Designing an antibody Fv against phosphocarrier protein FPr

The binder covers a mixed surface on phosphocarrier protein FPr from Planctomycetaceae. Helices present exposed methionine, phenylalanine and isoleucine side chains, while nearby strands and loops offer charged groups and backbone atoms for hydrogen bonding. None of these binders has been made or assayed, so every structure and binding effect is a computed prediction.

Target sequence: MSPIAHMSGTALISRPVKLNLAQGLHIRACSRVVALVGGFDGQMRIRYGNRSADASSMFDLMQLAALPGADLVLEGQGDGAEAVLDALERFFSQTSESAE

Starting Fv: VH: EVKLQESGPSLVKPSQTLSLTCSVTGDSITPDPASWIRQFPGNRLEYMGFVADAYLKLYNPSLKSRISITRDTSKNQYYLDLNSVTTEDTAVYYCANLANGYWGQGTTVTVSS VL: DIELTQSPATLSVTPGNSVSISCRASQSLVRSSGNSYLFWYQQKSHESPRLLIKYASELASGIPSRFSGSGSGTDFTLSINSVETEDLAVYFCQQQYRALVTFGGGTKLEIK

Computed backbone of the complex, before any changes:
Amino acid sequence: MSPIAHMSGTALISRPVKLNLAQGLHIRACSRVVALVGGFDGQMRIRYGNRSADASSMFDLMQLAALPGADLVLEGQGDGAEAVLDALERFFSQTSESAE
Amino acid sequence: EVKLQESGPSLVKPSQTLSLTCSVTGDSITPDPASWIRQFPGNRLEYMGFVADAYLKLYNPSLKSRISITRDTSKNQYYLDLNSVTTEDTAVYYCANLANGYWGQGTTVTVSS
Amino acid sequence: DIELTQSPATLSVTPGNSVSISCRASQSLVRSSGNSYLFWYQQKSHESPRLLIKYASELASGIPSRFSGSGSGTDFTLSINSVETEDLAVYFCQQQYRALVTFGGGTKLEIK
């Protein structure tokens, strides 16, 4: 059963993820999230408990102050949301914000 | 609901370090991030910086060589250090949770010989 | 830095009349979500700022409905319908589009 709350093409997609980055959602990690969202034409949000961030907003992301191991919920809506959610989920599964 | 309270000296001599404390109380499961903002005579507001932890900090570039913001999670306190102050640093200093629009009462600091 | 230019610097009004305060941003404050990251504060003498309007047009909790915000992108307006004597204050716009927060220079509302 899909967690979709809206009509096709406008459906909200929700994915729980764990923040595995060893230093949490630090400033370079926030910058990477903004870059991964890029010019996505739709809604992309990250929730941490009662806090919520527009994933394209550096200010919002920093205010999450998410610690290593945080349980996050990714929320996406719009064409191409699945690809962005995939990229974010992959990024948060890493232990460092750069695999370089 | 988050409550914020600034404390520290009201008078600091030029060239010294201004040190202020922001005490945060509330029902958050993590330390709420706090920003420092100051307001000069004549009402101009200046964002000074933000700290959440050792790896998540932002300082206003105009203050970067002089400012340090740190925290003590066990006391739920944030500390502002501003080095090498001049009379132009005379202001009301606020700590705030800007995500929710909560501000402390502010503390007036005068820099004078 | 994103500059916010407020106008007018001072505004004088008779109670019961309406006023508008302008804030112009040096660049667009709208995100792909549709939200404009522009906020309005009220500051009465000897008090800390009080949040009035979020995201350009959303009334903050506990704020009287005579306050409203409008605009998107670069041009924003705070409106006070039927001004009351208690509205004597300085009003600031603030942006959270960038991580480095900036404020407008303020507009002083005086009551005749």
């Amino acid at each position: 059963m899909s967690p979709i709350a809206h009509m096709s093409g406008t459906a909200l997609i929700s994915r729980p993820v764990k923040l595995n980055l060893a230093q949490g959602l630090h400033i370079r990690a926030c910058s990477r999230v903004v870059a991964l969202v890029g010019g996505f034409d739709g809604q992309m949000r990250i929730r941490y408990g009662n806090r919520s961030a527009d994933a394209s907003s550096m200010f919002d992301l920093m205010q999450l102050a998410a610690l290593p191991g945080a349980d996050l919920v990714l929320e996406g809506q719009g064409d191409g949301a699945e690809a962005v959610l995939d990229a974010l989920e992959r990024f948060f599964s890493q232990t460092s914000e750069s695999a370089e | 609901e988050v409550k914020l309270q600034e404390s520290g000296p009201s008078l600091v001599k030029p060239s010294q370090t201004l040190s202020l404390t922001c005490s945060v109380t509330g029902d958050s499961i993590t330390p709420d991030p706090a920003s420092w903002i100051r307001q000069f005579p004549g009402n101009r507001l200046e964002y000074m910086g933000f700290v959440a932890d050792a790896y998540l900090k932002l300082y206003n570039p105009s203050l970067k060589s002089r400012i340090s913001i740190t925290r003590d999670t066990s006391k739920n306190q944030y500390y502002l250090d501003l080095n090498s102050v001049t009379t132009e640093d005379t202001a009301v200093y606020y700590c705030a949770n800007l995500a929710n629009g909560y501000w402390g009462q502010g503390t007036t600091v005068t820099v004078s010989s | 830095d994103i500059e916010l230019t407020q106008s007018p610097a001072t505004l004088s009004v008779t109670p019961g009349n309406s006023v508008s305060i302008s804030c112009r941003a040096s660049q667009s404050l709208v995100r792909s979500s549709g939200n404009s990251y522009l906020f309005w504060y009220q500051q009465k003498s000897h008090e800390s700022p009080r949040l009035l309007i979020k995201y350009a047009s959303e009334l903050a909790s506990g704020i009287p409905s005579r306050f409203s915000g409008s605009g998107s992108g670069t041009d924003f307006t705070l409106s006070i319908n039927s001004v009351e004597t208690e509205d004597l204050a300085v009003y600031f716009c603030q942006q959270q589009y960038r991580a480095l927060v900036t404020f407008g220079g303020g507009t002083k509302l005086e009551i005749k």

Binder residues carry the prefix H: for the heavy chain or L: for the light chain, and residues without a prefix belong to the target. Numbering is sequential along each chain and follows no antibody scheme.

In the starting model, CDR-H2 lies over I27 and M62, CDR-L3 covers M58 and F59, CDR-H1 reaches R51, and CDR-L1 meets the polar group of D54, S56, S57 and D60. Each variant is compared with the baseline, meaning the best design so far.

Variant 1. Is H:P31L + H:L56P + L:Y37S predicted to be a stronger or weaker binder than the starting design? Result: Stronger, and it becomes the baseline. In CDR-H2, proline at H:56 keeps only I27 of the leucine's partners H26, I27 and M62. Serine at L:37 gives up the tyrosine's hydrogen bonds to D54 and D60, and H:L31 only grazes R51 and L67. The binder also shifts, so H:Y55 leaves Q23 to lie against I27 and M62 and bond to the L25 backbone. This new seating may outweigh the losses, but no single substitution can take the credit.

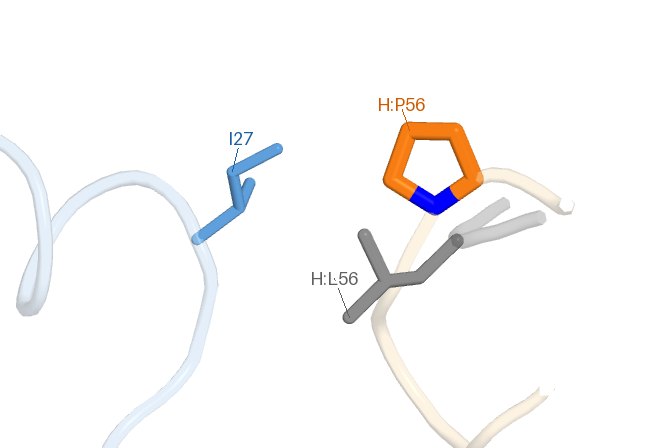
H:L56P beside target I27, with the old side chain gray, the new one orange and target residues blue. The close-ups each come from a single predicted structure, whose polar contacts are dashed; the text follows the consensus of the predictions, so the two can differ.

Variant 2. In the model, does H:N100M + L:N35K + L:Q96R still hold onto the target as well as the baseline? Result: No, it holds on far less well. All three original amides make hydrogen bonds: H:N100 in CDR-H3 to N50, L:N35 in CDR-L1 to R45 and D54, and L:Q96 in CDR-L3 to D60. The variant cannot be placed reliably, so its new contacts are unknown. Disturbing several polar links at once is a plausible cause, though the blame cannot be divided.

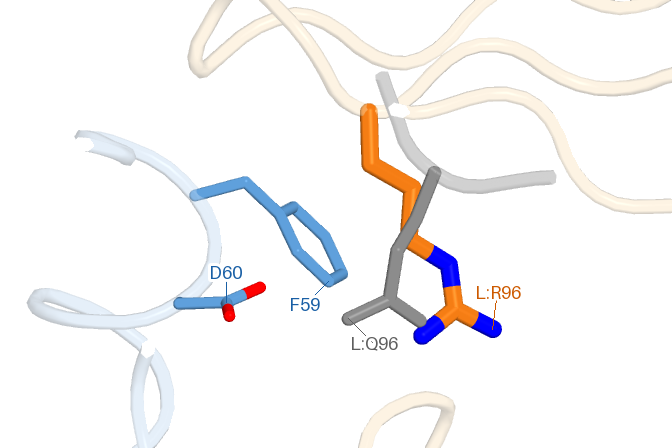
L:Q96R with target F59 and D60.

Variant 3. Does H:Y55L + H:L98S + H:N100L hurt predicted binding? Result: Yes, severely. In the baseline, H:Y55 bonds to the backbone of L25 and M62 while resting against H26, I27 and M62. In CDR-H3, H:L98 covers F59 and H:N100 bonds to N50. No dependable complex emerges for the variant. The two new leucines cannot form side-chain hydrogen bonds and serine offers little to a phenyl ring, so any of the three could contribute.

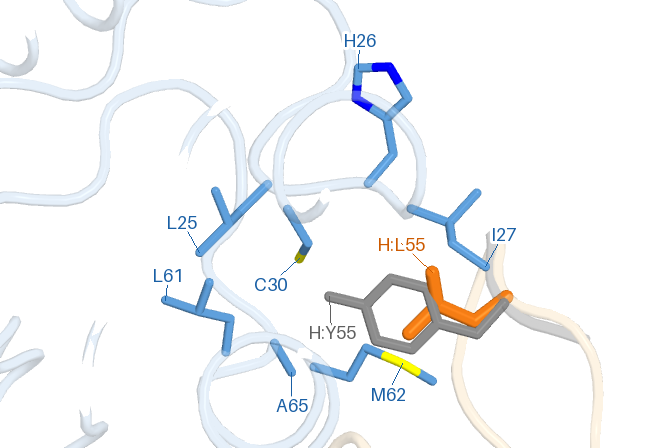
H:Y55L among target residues including L25, H26, I27 and M62.

Variant 4. Is H:P56L expected to bind more strongly or more weakly than the baseline? Result: Much more weakly, so proline stays. This restores the starting leucine where proline touches I27, and the binding geometry becomes uncertain. Proline restricts the backbone, so in this sequence it may hold CDR-H2 in a shape that suits the shifted position.

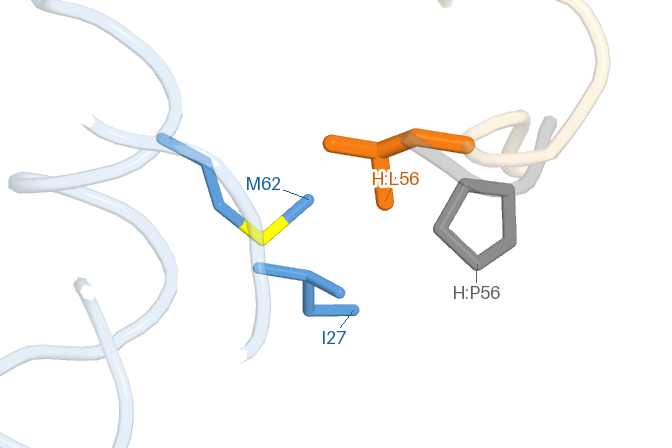
H:P56L next to target I27 and M62.

Variant 5. Is H:Y55H + H:Y102F + L:Y55S predicted to hold the target as well as before? Result: No, far less well. Three tyrosines are replaced. H:Y55 sits against I27 and M62, and H:Y102 in CDR-H3 only brushes N50. L:Y55 in CDR-L2 lies on R45 and D54, bonding to D60 and the D54 backbone. The model gives no trustworthy arrangement for the variant, but the shorter histidine and serine may fail to span the gaps those tyrosines fill.

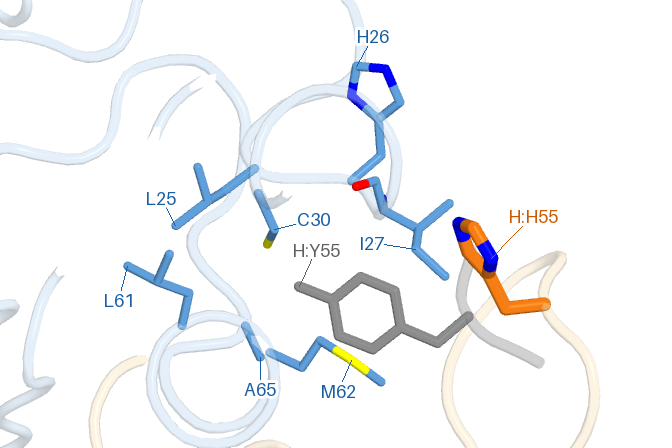
H:Y55H with target L25, H26, I27, M62 and their neighbors.

Variant 6. Does H:F50I + H:N97S + L:Y55K hurt binding in the model? Result: Yes, badly. In the baseline, H:F50 of CDR-H2 rests against Q63, H:N97 of CDR-H3 hardly reaches R51, and L:Y55 lies against R45. Two aromatic rings disappear, and the lysine could bring a positive charge close to that arginine. These remain guesses, since the variant has no reliable placement.

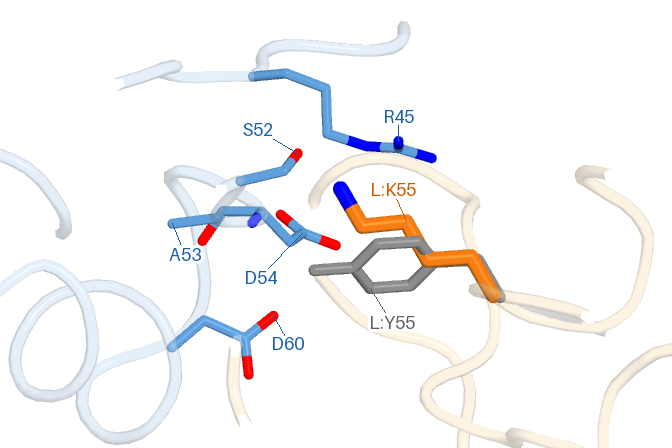
L:Y55K near target R45, D54 and D60.

Variant 7. Is H:P33T + H:P56L + L:Q96R a stronger or weaker predicted binder than the baseline? Result: Stronger, and all three substitutions carry forward. In CDR-H1, threonine at H:33 gains a hydrogen bond to Q63, which the proline only grazes. H:L56 reaches both I27 and M62, while L:R96 keeps the glutamine's contact with F59 but lacks its bond to D60. The binder shifts again, returning H:Y55 to Q23 and H:L58 to M62. H:P56L fails alone in variant 4 and L:Q96R belongs to the losing variant 2, so a substitution's value appears to depend on what accompanies it.

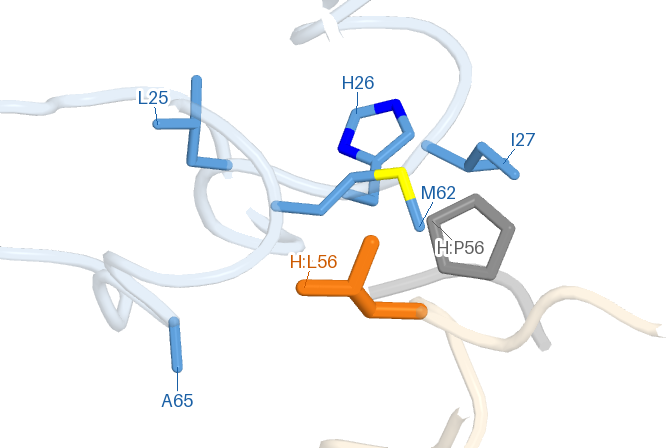
H:P56L with target L25, H26, I27, M62 and A65.

Variant 8. Does H:Y55G + H:L98V + L:S33K keep as good a predicted hold on the target? Result: No, a far poorer one. H:Y55 now touches Q23 and makes a backbone-to-backbone hydrogen bond with I27. Glycine keeps neither, perhaps because it loosens the loop. In CDR-L1, L:S33 contacts Q43 and bonds to D54, whereas the long lysine merely brushes D41. Valine at H:98 still meets F59, making the other two substitutions the likelier causes.

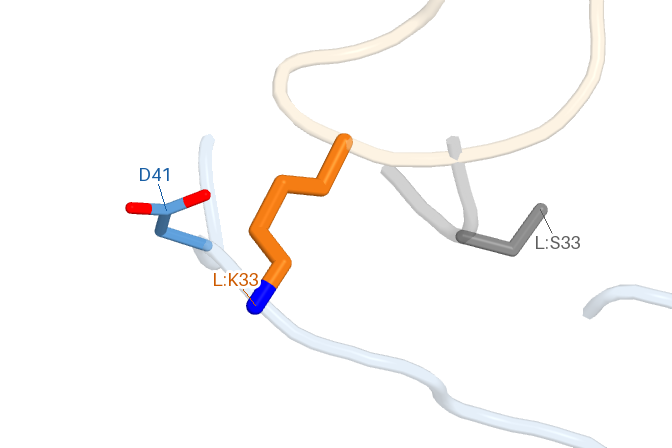
L:S33K beside target D41.

Variant 9. Is H:F50L + H:K57P + L:R31L expected to hurt binding? Result: Yes, greatly. In CDR-L1, L:R31 bonds to both the backbone and side chain of S56. Leucine lies against D54 and S57 but cannot replace those bonds. H:L50 retains M62, yet H:L56 loses both I27 and M62, possibly because the adjacent new proline reshapes CDR-H2. A few new contacts elsewhere apparently fail to compensate.

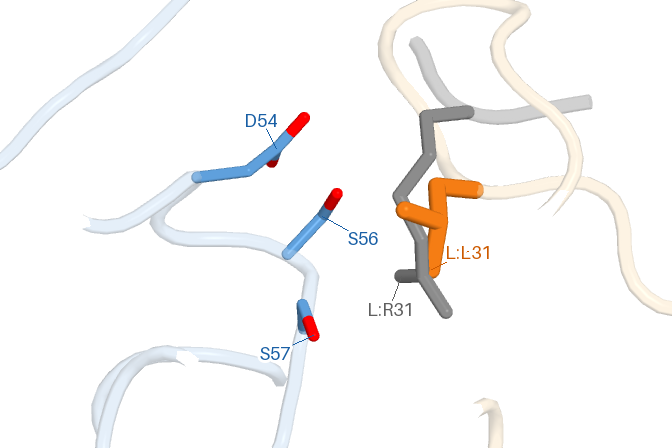
L:R31L with target D54, S56 and S57.

Variant 10. Does L:S32F make a stronger or weaker binder in the model? Result: A much weaker one. This small CDR-L1 serine forms a hydrogen bond with the backbone of G42 in a target loop. With phenylalanine, the model cannot settle on a complex. The ring has no hydroxyl to offer and is probably too bulky to sit so near the target's main chain.

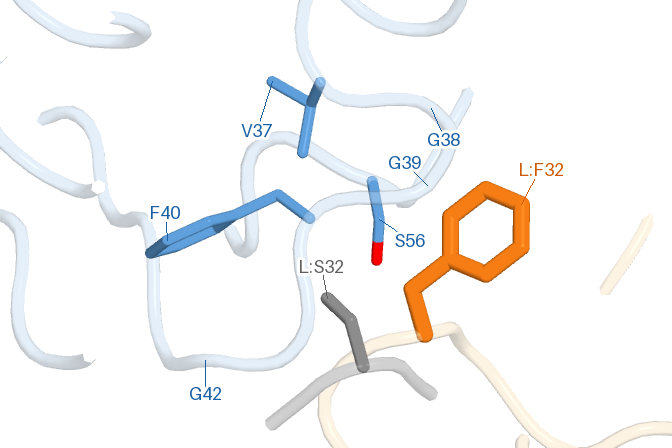
L:S32F near target F40, G42 and S56.

Variant 11. Is H:L56F expected to hold on as well as the baseline? Result: No, far less well. Leucine at this CDR-H2 position bridges I27 and M62, and the phenylalanine variant has no convincing bound arrangement. Both side chains are hydrophobic, so the likely problem is the size and rigidity of the ring.

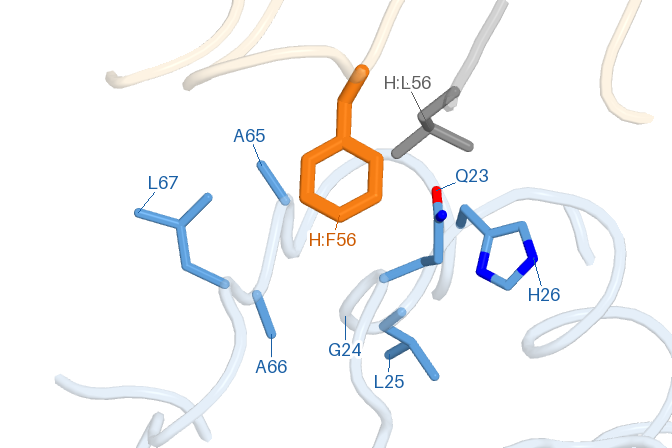
H:L56F among target residues including Q23, L25, H26 and A65.

Variant 12. Does H:F50Y hurt computed binding? Result: Yes, sharply. H:F50 rests against M62, a favorable pairing of aromatic ring and methionine. Adding just a hydroxyl leaves the binder without a reliable position. The site may lack either the room or a hydrogen-bond partner for that polar group.

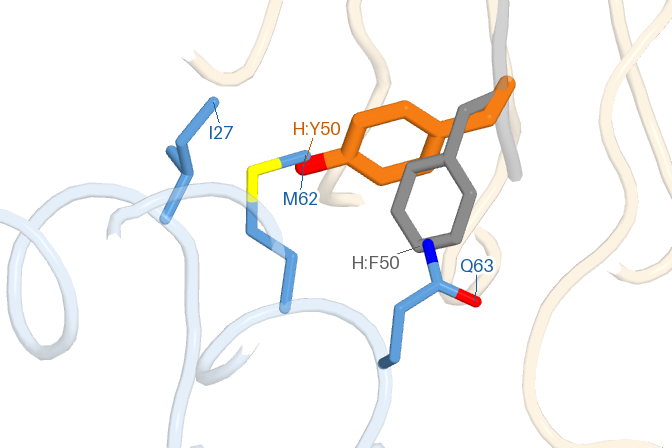
H:F50Y with target I27, M62 and Q63.

Variant 13. Is L:S37Y predicted to be stronger or weaker than the baseline? Result: Stronger, and it is kept. Serine at this CDR-L1 position makes no lasting contact, while tyrosine reaches S57 and D60 and forms a hydrogen bond with the latter. The ring probably helps by filling space and carrying a hydroxyl out to the carboxylate. This restores the starting residue, suggesting that variant 1 may improve in spite of losing it.

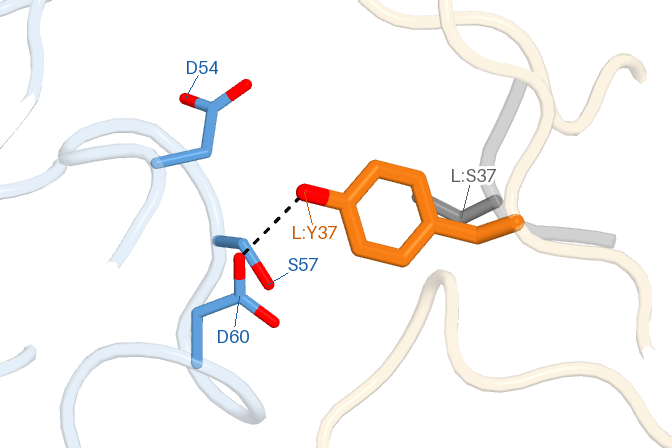
L:S37Y with target D54, S57 and D60.

Variant 14. In the model, does H:F50L + H:Y55N + L:A99K grip the target as well as before? Result: No, much less well. H:L50 loses M62 and only skims Q63. H:N55 keeps Q23 but drops the backbone bond to I27. In CDR-L3, lysine at L:99 makes fuller contact with M58 and M62 than alanine does, though it also brings a charge toward a nonpolar patch. The weakened CDR-H2 contacts plausibly outweigh that gain.

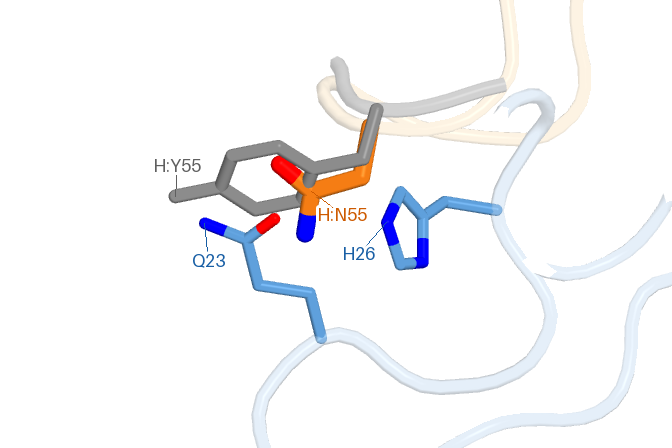
H:Y55N beside target Q23 and H26.

Variant 15. Is H:Y55G + H:K57L + L:R31H predicted to harm binding? Result: Yes, by a wide margin. Glycine at H:55 again loses Q23 and I27, while H:57 stays at the fringe of the interface. Histidine at L:31 keeps the bond to the S56 backbone but not the one to its side chain. The bonds from H:T33 to Q63 and from L:S32 to G42 also vanish, so the damage seems to be spread over both chains.

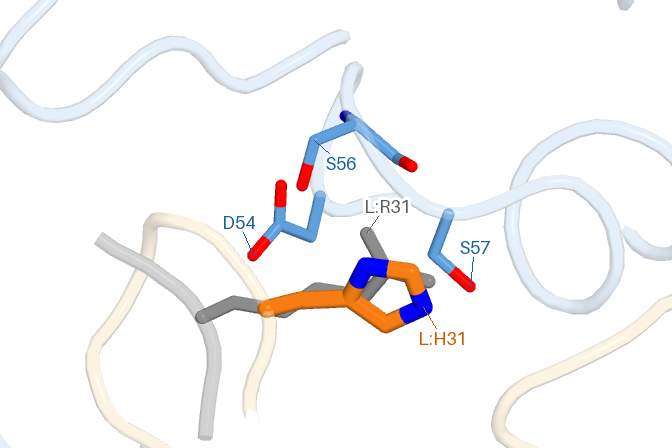
L:R31H with target D54, S56 and S57.

Variant 16. Is H:D53N a stronger or weaker binder by prediction? Result: Stronger, and it becomes the baseline. Aspartate and asparagine at this CDR-H2 position both just graze L67, so the contacts do not explain the gain. Removing a negative charge near a hydrophobic residue, with little change in shape, is one possible reason.

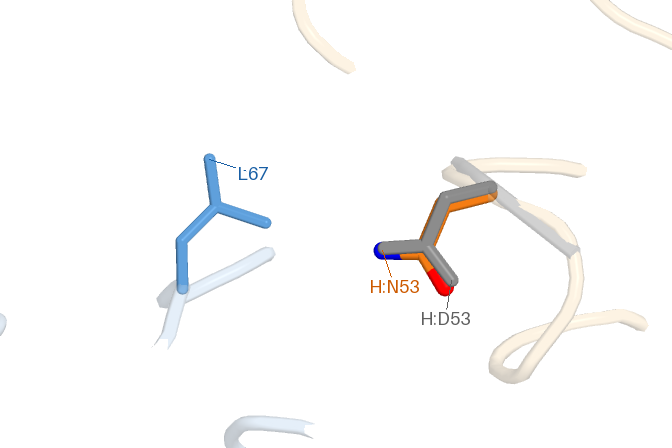
H:D53N beside target L67.

Variant 17. Does H:L56I hold the target as well as the baseline in the model? Result: No, far less well. Isoleucine leaves I27 and M62 for L25, H26 and A65, and neighboring H:Y55 loses its backbone bond to I27. New contacts from H:A52 to A65 and from H:N53 to L67 do not rescue it. Isoleucine branches closer to the backbone than leucine, which may push the loop out of register.

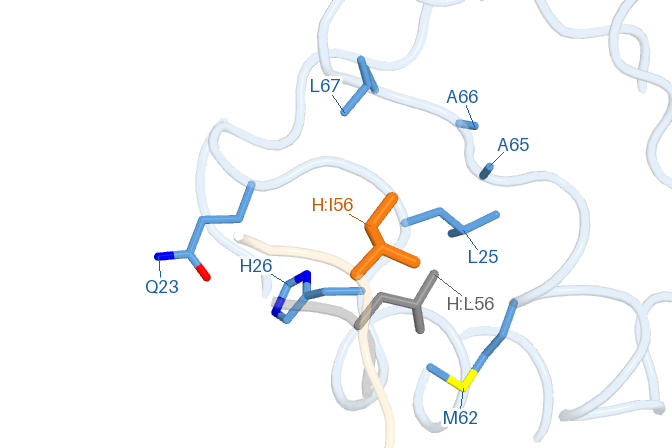
H:L56I among target residues including L25, H26, M62 and A65.

The best design overall is variant 16, which has a confidently modelled interface and is predicted to bind far better than the start. Its net changes are H:P31L + H:P33T + H:D53N + L:Q96R, with H:L56 and L:Y37 back at their starting identities.

Final Fv: VH: EVKLQESGPSLVKPSQTLSLTCSVTGDSITLDTASWIRQFPGNRLEYMGFVANAYLKLYNPSLKSRISITRDTSKNQYYLDLNSVTTEDTAVYYCANLANGYWGQGTTVTVSS VL: DIELTQSPATLSVTPGNSVSISCRASQSLVRSSGNSYLFWYQQKSHESPRLLIKYASELASGIPSRFSGSGSGTDFTLSINSVETEDLAVYFCQQRYRALVTFGGGTKLEIK

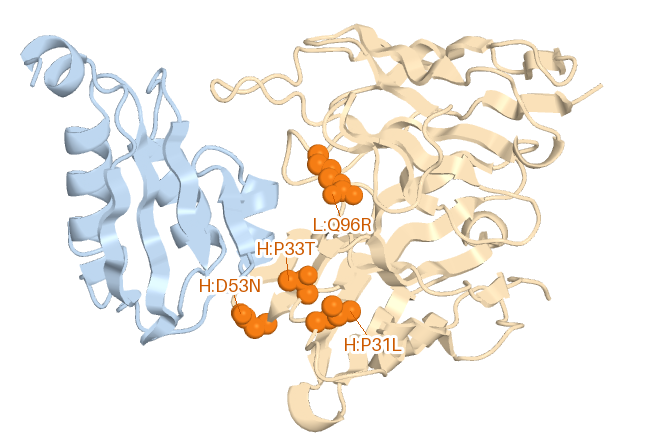
The whole final complex, with the target pale blue, the binder pale orange and side chains that differ from the start shown as orange spheres.

The predictions favor a binder that fits closely around the target's I27, F59 and M62. H:F50, H:L56 and H:L58 gather on M62, H:L56 also covers I27, and H:L98, L:R96 and L:V101 meet F59. In this arrangement, single substitutions support phenylalanine over tyrosine at H:50, and leucine over isoleucine or phenylalanine at H:56. Proline is preferred at H:56 in an earlier sequence that sits differently on the target. Tyrosine looks worth keeping at H:55, beside Q23 and the I27 backbone, although every replacement there comes with other changes.

Around that patch, the predictions favor hydrogen-bonding side chains: tyrosine at L:37 for D60, a small serine at L:32 for the G42 backbone and, on evidence from combined substitutions only, arginine at L:31 for S56 and threonine at H:33 for Q63. H:D32 supplies a salt bridge to R51 but is never varied, and neutral asparagine is preferred to aspartate at H:53. The models argue against adding bulk at L:32 or H:56, adding a hydroxyl at H:50, or removing several hydrogen-bonding groups at once.